Editing a nanobody against a CRM domain protein

The surface this nanobody covers is a patch of helix and loop on a CRM domain-containing protein from Rhodothermales, mixing polar and charged side chains with a few greasy ones. All the structures and outcomes here are computed predictions, and none has been measured in an assay.

The target sequence is MALTSKQRAHLRKLAHPLKPVLHLGKEGATVPTVRALRQAFNTRELAKVRVHDGGELGPREAAEALAAQVENTVVVSVAGRSAVLYRPDPDAPQIKLPQSKQA

The starting nanobody is QVQLQESGGGLVQAGGSLRLSCAASGSTSSILKMGWYRQAPGKQRELVAHSGITGVTNYADSVKGRFTISRDNAKNTVYLQMNSLKPEDTAVYYCNAVPKRSTLFRDQYWGQGTQVTVSS

A model of the two together, with the target as the first chain:
Amino acid sequence: MALTSKQRAHLRKLAHPLKPVLHLGKEGATVPTVRALRQAFNTRELAKVRVHDGGELGPREAAEALAAQVENTVVVSVAGRSAVLYRPDPDAPQIKLPQSKQA
Amino acid sequence: QVQLQESGGGLVQAGGSLRLSCAASGSTSSILKMGWYRQAPGKQRELVAHSGITGVTNYADSVKGRFTISRDNAKNTVYLQMNSLKPEDTAVYYCNAVPKRSTLFRDQYWGQGTQVTVSS
């Protein structure tokens, strides 16, 4: 799934007030963290993830590795140690994206 | 506002079956997903199954092949058919509804819970 710059900006703005739902430690994306992300997406389409220091991967790389293991999930933005991930509901997407969706 | 009313819990022997029902009332047009979570003593509440408004389902790995969720959108009711029950399935089962909210799923709606006990 590819997002335009405008769509990414929209999602980042929506995600600004969110608290992290998941913390990645120095081992990065693990089976438990992938499972936890899937569970978070049961009830939301945007998830903020905190990437703690000590891993081999930087925050963006760690977030990309995590997102790659969950279907239809992309990294929207990374700021400091926080990453925003987006997964539209597989049944009925709820977030309206500029230019392509208004639902 | 959505109210959830559960039924169908009880005591059953391992290998047996139960069928849970959950009827939603109130602002039911606002519901995106309905389903079931469960919580055993001393454990975290976990998703068992969700069914979306177009019929897309999601199951916990531990129940795949044994549990079947179905949804009657006209009655705003979700059913959980639980087959081949194991003692590990013993828990309080909670009906859950996820509202249609594009940016934040601010509120989930919960039923009161129904006890399912599977004896060996």
């Amino acid at each position: 799934m590819a997002l335009t710059s405008k769509q990414r900006a929209h999602l980042r703005k929506l995600a600004h007030p969110l608290k992290p739902v998941l913390h990645l430690g120095k081992e990065g994306a693990t089976v438990p963290t992938v499972r936890a992300l899937r569970q978070a997406f049961n009830t939301r389409e945007l998830a903020k993830v905190r990437v703690h220091d000590g891993g081999e991967l930087g925050p963006r790389e760690a977030a990309e590795a995590l997102a790659a293991q969950v279907e239809n999930t992309v990294v929207v933005s990374v700021a400091g140690r926080s990453a925003v991930l987006y997964r539209p509901d597989p049944d009925a997407p709820q977030i309206k994206l500029p230019q392509s969706k208004q639902a | 506002q959505v109210q959830l009313q559960e039924s169908g819990g009880g005591l059953v022997q391992a290998g047996g079956s139960l069928r849970l029902s959950c009827a939603a009332s109130g602002s039911t047009s606002s519901i995106l997903k309905m389903g079931w979570y469960r919580q055993a003593p001393g454990k975290q509440r976990e998703l068992v199954a969700h069914s979306g408004i177009t019929g897309v389902t999601n199951y916990a790995d531990s129940v795949k092949g044994r549990f079947t969720i179905s949804r009657d959108n006209a009655k705003n009711t979700v059913y959980l058919q639980m087959n081949s029950l194991k003692p590990e399935d013993t828990a309080v089962y909670y009906c859950n509804a996820v509202p249609k909210r594009s940016t934040l799923f601010r509120d989930q709606y919960w039923g009161q819970g129904t006890q399912v006990t599977v004896s060996s």

Numbering runs sequentially along each chain, without an antibody scheme. Each trial edits the template, meaning the best design so far, and is compared with it.

In the starting binder, Ile53 in CDR2 makes a backbone hydrogen bond to target Asp91 and rests against Ala92, while Leu104 in CDR3 touches target Leu18. Is predicted binding weaker or stronger with Ile53Phe + Leu104Tyr? Weaker, and the template stays. The complex no longer settles into a reliable arrangement, so there are no new contacts to read. The aromatic rings may be too bulky, but neither edit can be singled out.

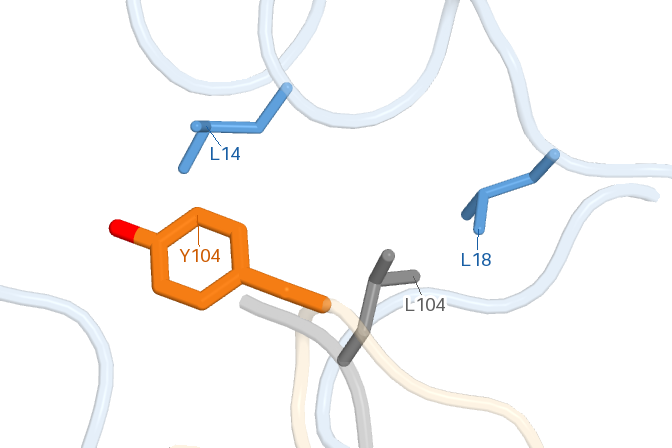
Leu104Tyr near target Leu14 and Leu18, with the old side chain gray, the new one orange and the target's residues blue. The close-ups each come from a single predicted structure, whose polar contacts are dashed; the description keeps to bonds found in a majority of the models.

Binder Thr54 lies against target Asp91 and hydrogen bonds to it, and binder Val98 touches target Thr43. Would Thr54His + Val98Ile impair recognition of the target? No, recognition is predicted to improve, and both edits enter the template. His54 keeps the old contacts and adds a hydrogen bond to the backbone of Asp91, while Ile98 still touches Thr43. Binder Gly55 also bonds to Asp91, and binder Arg106 meets target Arg44. A fuller grip on the Asp91 loop is a plausible reason, though the credit belongs to the pair.

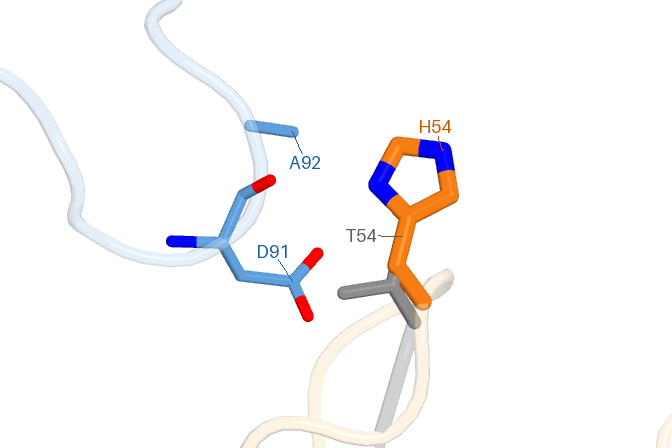
Thr54His beside target Asp91 and Ala92.

Binder Pro99, in CDR3, has no lasting contact with the target. Does the Pro99Val variant retain less affinity than the template? No, it is predicted to hold far more, and it becomes the template. Val99 makes no lasting contact either, but the interface shifts. The binder's framework Gln44 now hydrogen bonds to target Arg35, and its Lys100 to target Gln94. Meanwhile binder His54 loses a bond to Asp91, Asn58 loses its bond to target Asn42, and Ile98 leaves Thr43. Proline restricts the backbone, so removing it probably lets CDR3 sit more comfortably.

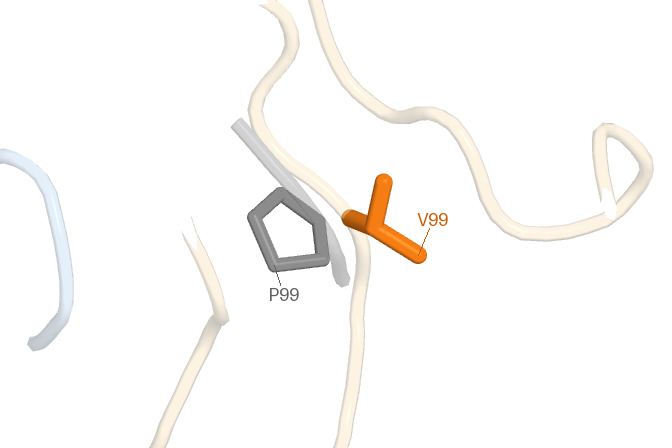
Pro99Val, with the old binder laid onto the new pose and no target residue close enough to draw.

Binder Arg106 now lies against target Thr43 and Arg44, hydrogen bonds to both their backbones, and forms a salt bridge with Asp89. Is Arg106Glu expected to increase affinity? No, a large decrease is expected, so the edit is dropped. Of those contacts, Glu106 keeps only the touch on Thr43. Glutamate cannot donate hydrogen bonds as arginine does, and its negative charge likely suits Asp89 poorly.

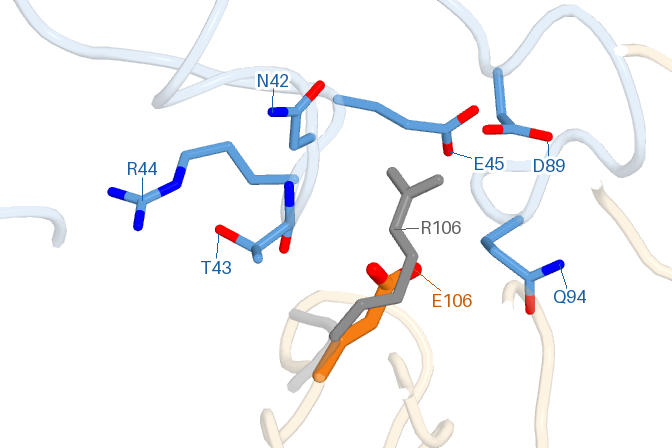
Arg106Glu among target Thr43, Arg44 and Asp89.

Binder Gln108 also leans on target Thr43. Would Gln108Phe be worth keeping? No, predicted binding declines sharply. Phe108 still touches Thr43, but binder Gln44 loses target Arg35 and binder Leu104 loses target Leu14. The rigid ring may nudge the whole binder out of position.

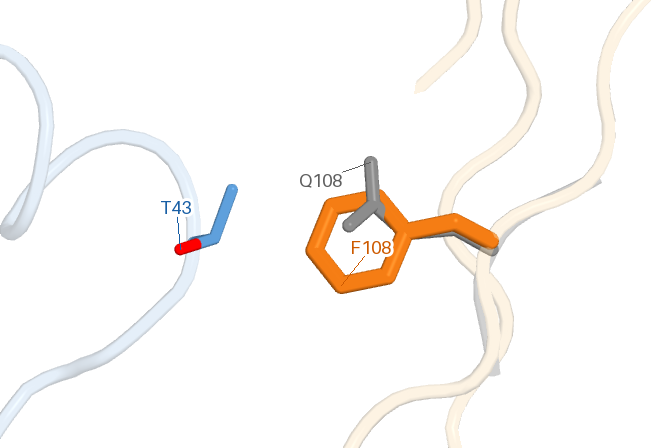
Gln108Phe at target Thr43, with the old binder laid onto the new pose.

Binder Lys33 in CDR1 forms a salt bridge with target Asp89, and binder Thr103 touches target Ile95. Does Lys33Arg + Thr103Arg make a better binder? No, it is predicted to be about the same, and the template stands. Arg33 trades the salt bridge for a hydrogen bond to target Asn42, while Arg103 only grazes Leu14, Gln94 and Ile95. The original contacts appear replaceable.

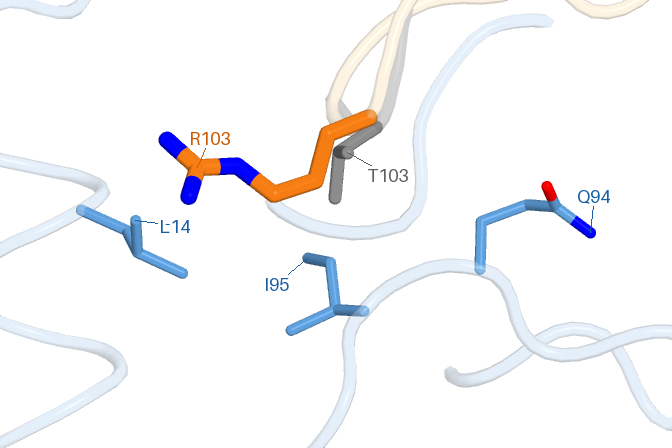
Thr103Arg near target Leu14, Gln94 and Ile95.

Binder Ile98 now just brushes target Asn42, and Gln108 rests on Thr43. Is predicted binding weaker or stronger with Ile98Leu + Gln108Arg? Much weaker, so both edits go. Leu98 makes only glancing contact, and Arg108 bonds to the backbone of Asn42. Binder Lys33 gains a salt bridge with target Asp91, but Ile53 loses its bond there and binder Gln44 loses Arg35. The new polar contacts seem not to repay the lost ones, and either edit could be responsible.

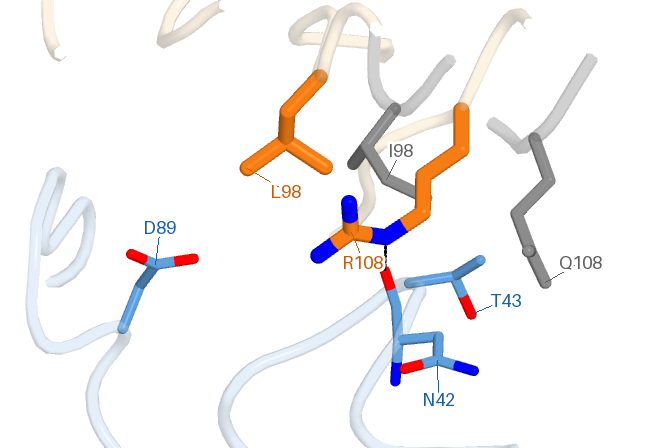
Ile98Leu + Gln108Arg near target Asn42, Thr43 and Asp89.

Binder Leu32 touches target Gln94, and Arg106 links target Thr43, Arg44 and Asp89. Would Leu32Phe + Arg106Pro impair recognition? Yes, severely in the prediction, and neither is kept. Phe32 still meets Gln94, but Pro106 hardly reaches Thr43, and the binder's hydrogen bonds from Gln44 to Arg35 and Lys100 to Gln94 disappear. Proline has neither a backbone NH nor a charge to offer, which probably explains part of the loss.

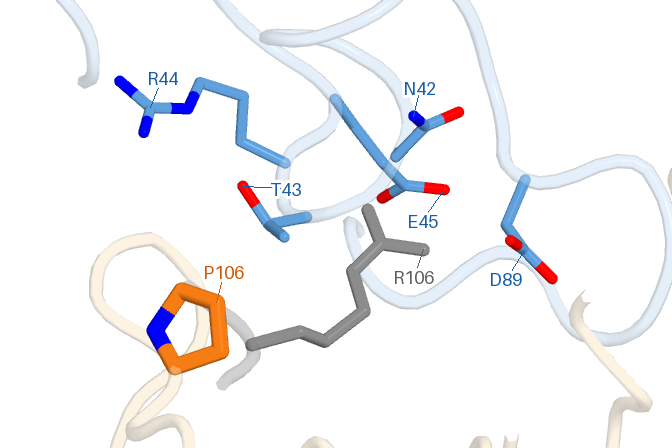
Arg106Pro near target Thr43, Arg44 and Asp89.

Binder Thr103 sits against target Ile95. Does Thr103Arg on its own retain less affinity? No, predicted affinity is about the same, and threonine stays. Arg103 only skims Gln94 and Ile95, suggesting that this position contributes little. The earlier pair was also neutral, so Lys33Arg probably had little effect either.

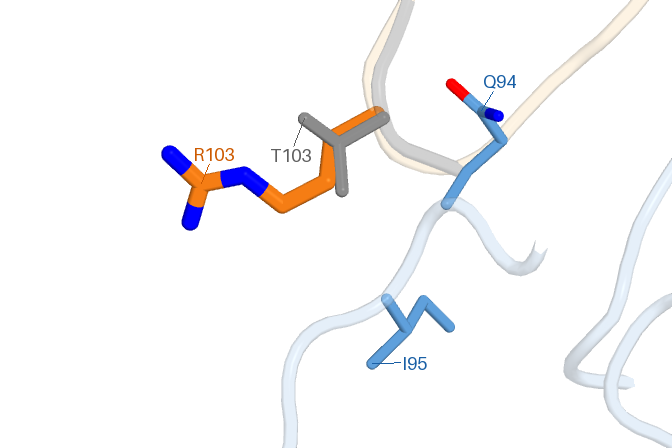
Thr103Arg beside target Gln94 and Ile95.

Binder Leu104 nestles against target Leu14 and Ile95. Is Leu104Met expected to increase affinity? No real change is expected, and leucine stays. Met104 keeps both neighbours and also reaches target Leu18 and Leu46. This greasy patch seems to accept either side chain, without rewarding the extra reach.

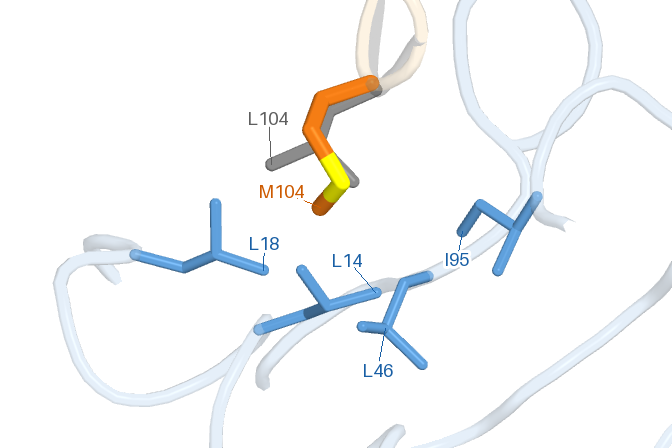
Leu104Met among target Leu14, Leu18, Leu46 and Ile95.

Binder Gly55 hydrogen bonds to target Asp91 through its backbone. Would Gly55Leu be worth keeping? Not especially, since predicted binding barely changes, and it is left out. Leu55 makes the same bond, and neighbouring His54 regains one to Asp91. The backbone appears to do the work here, with the new side chain adding no contact.

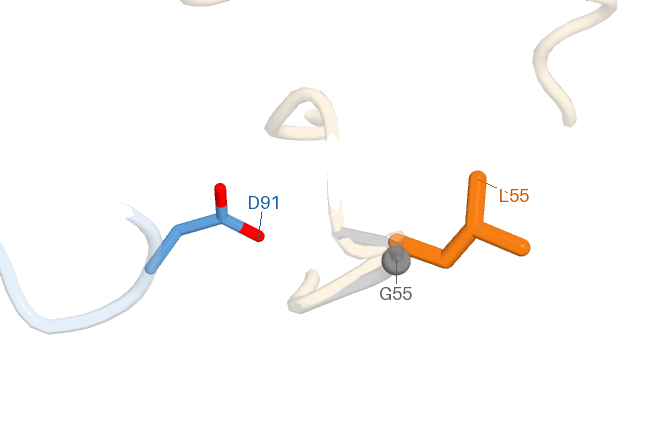
Gly55Leu beside target Asp91.

Binder Arg106 and Gln108 both touch target Thr43, with the arginine also holding Arg44 and Asp89. Does Arg106Gly + Gln108Arg make a better binder? No, the prediction is for a far worse one, and the template stays. Gly106 has no stable contact, Arg108 only brushes Asn42 and Thr43, and the binder shifts, its Gln44 leaving target Arg35. An arginine at 108 apparently cannot stand in for the one at 106.

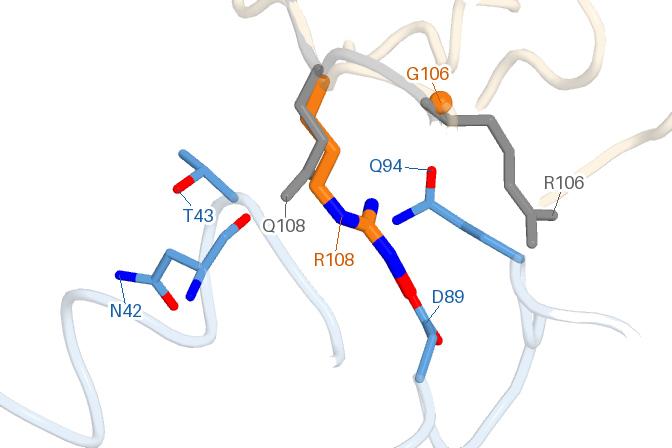
Arg106Gly + Gln108Arg near target Asn42, Thr43, Asp89 and Gln94, with the old binder laid onto the new pose.

Binder Gly52 scarcely meets target Asp91, while Arg106 grips Thr43, Arg44 and Asp89. Is predicted binding weaker or stronger with Gly52Leu + Arg106Gly? Far weaker, so both are discarded. Leu52 presses against Asp91 and Ala92, but binder Ile53 and His54 lose their backbone bonds to Asp91. Gly106 keeps only the backbone bond to Thr43. Crowding in CDR2 and the missing arginine side chain may both contribute.

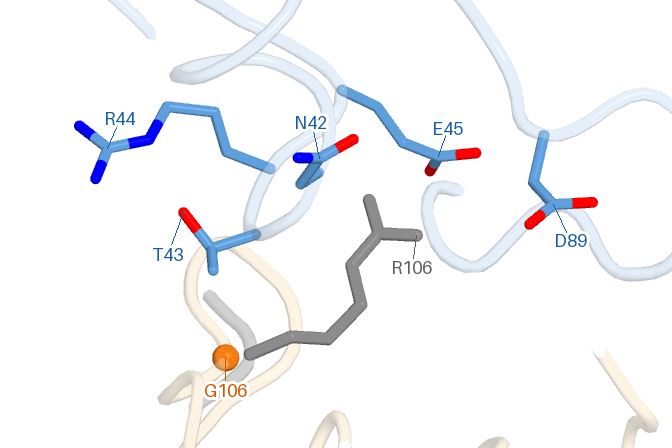
Arg106Gly near target Thr43, Arg44 and Asp89.

Binder Leu32 lies against target Gln94. Would Leu32Phe alone impair recognition? Yes, recognition is predicted to suffer, and leucine stays. Phe32 touches target Asp89 and Ala92 as well as Gln94, and His54 gains a bond to Asp91, so the contacts do not explain the decline. The larger drop with Leu32Phe + Arg106Pro suggests that the proline did harm of its own.

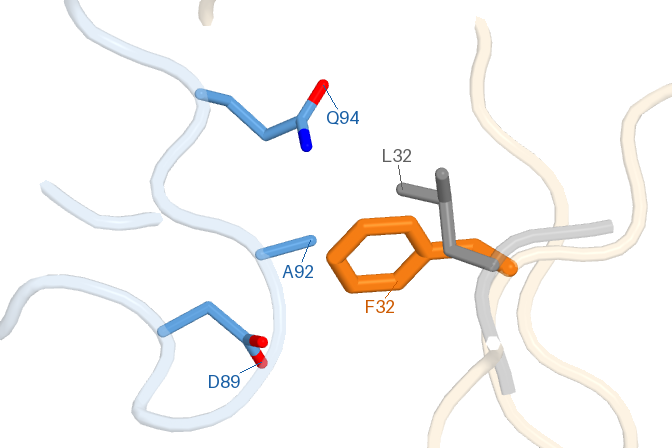
Leu32Phe among target Asp89, Ala92 and Gln94.

Binder Lys100 touches target Gln94 and hydrogen bonds to it. Does the Lys100Tyr variant retain less affinity? No, it is predicted to retain about the same, and the template is unchanged. Tyr100 keeps the touch without the bond, while His54 gains a bond to Asp91. The lysine's hydrogen bond looks dispensable.

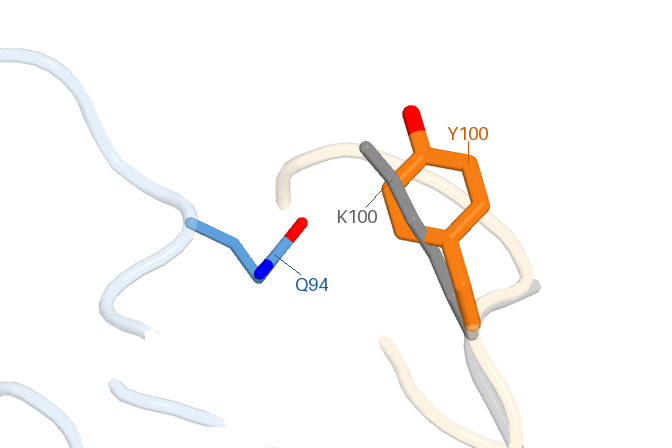
Lys100Tyr beside target Gln94.

With binder Lys100 again bonded to target Gln94, is Lys100Pro expected to increase affinity? No appreciable change is expected, so lysine stays. Pro100 makes no steady contact, but the backbones of binder Ser102 and Thr103 now bond to Gln94. Binder Leu32 loses Gln94, Thr103 loses Ile95, and Arg106 loses its bond to the backbone of target Arg44. The loop seems to rearrange, with gains roughly balancing losses.

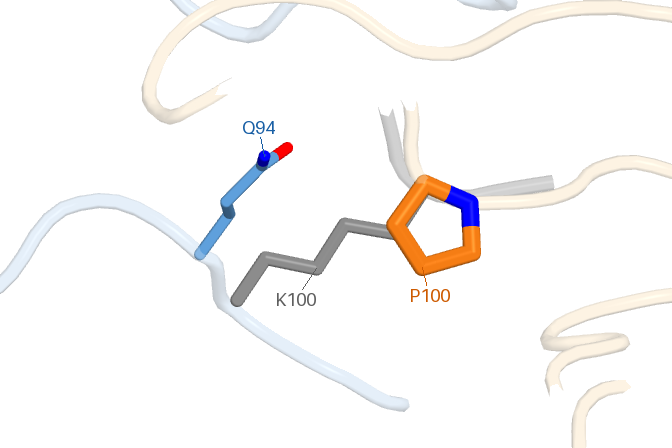
Lys100Pro beside target Gln94.

The best design overall carries Thr54His + Val98Ile + Pro99Val. It is predicted to bind far better than the start, with a confidently modelled interface.

Its sequence is QVQLQESGGGLVQAGGSLRLSCAASGSTSSILKMGWYRQAPGKQRELVAHSGIHGVTNYADSVKGRFTISRDNAKNTVYLQMNSLKPEDTAVYYCNAIVKRSTLFRDQYWGQGTQVTVSS

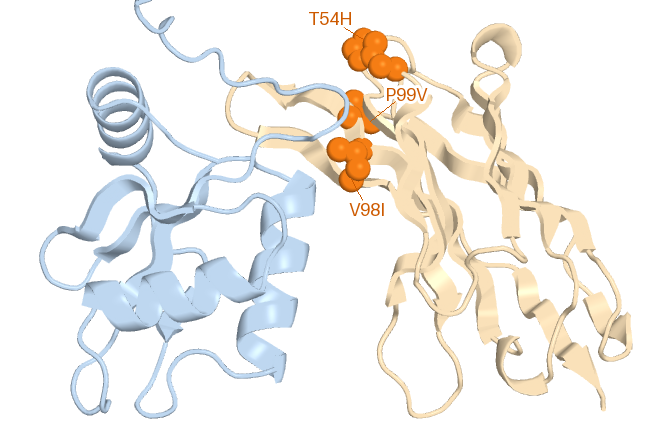
The final complex, with the target pale blue, the binder pale orange and the side chains that differ from the start as orange spheres.

For this target, the predictions favor arginine at binder position 106, where it ties together target Thr43, Arg44 and Asp89; every variant without it fares far worse. They favor a CDR2 whose backbone, from 53 to 56, cradles target Asp91, with histidine at 54 adopted alongside isoleucine at 98. They also favor valine over proline at 99, glutamine at 108, and leucine or methionine at 104 against the target's greasy patch. The contact between binder Gln44 and target Arg35 is worth watching, since it vanishes in several of the poorest variants.

Binder positions 33, 55, 100 and 103 tolerate the changes tried, without predicted gain. Avoid phenylalanine at 32 or 108, and be wary of leucine at 52 or 98, arginine at 108 and aromatic rings at 53 and 104, which appear only in losing pairs. Extra contacts alone do not guarantee better predicted binding here.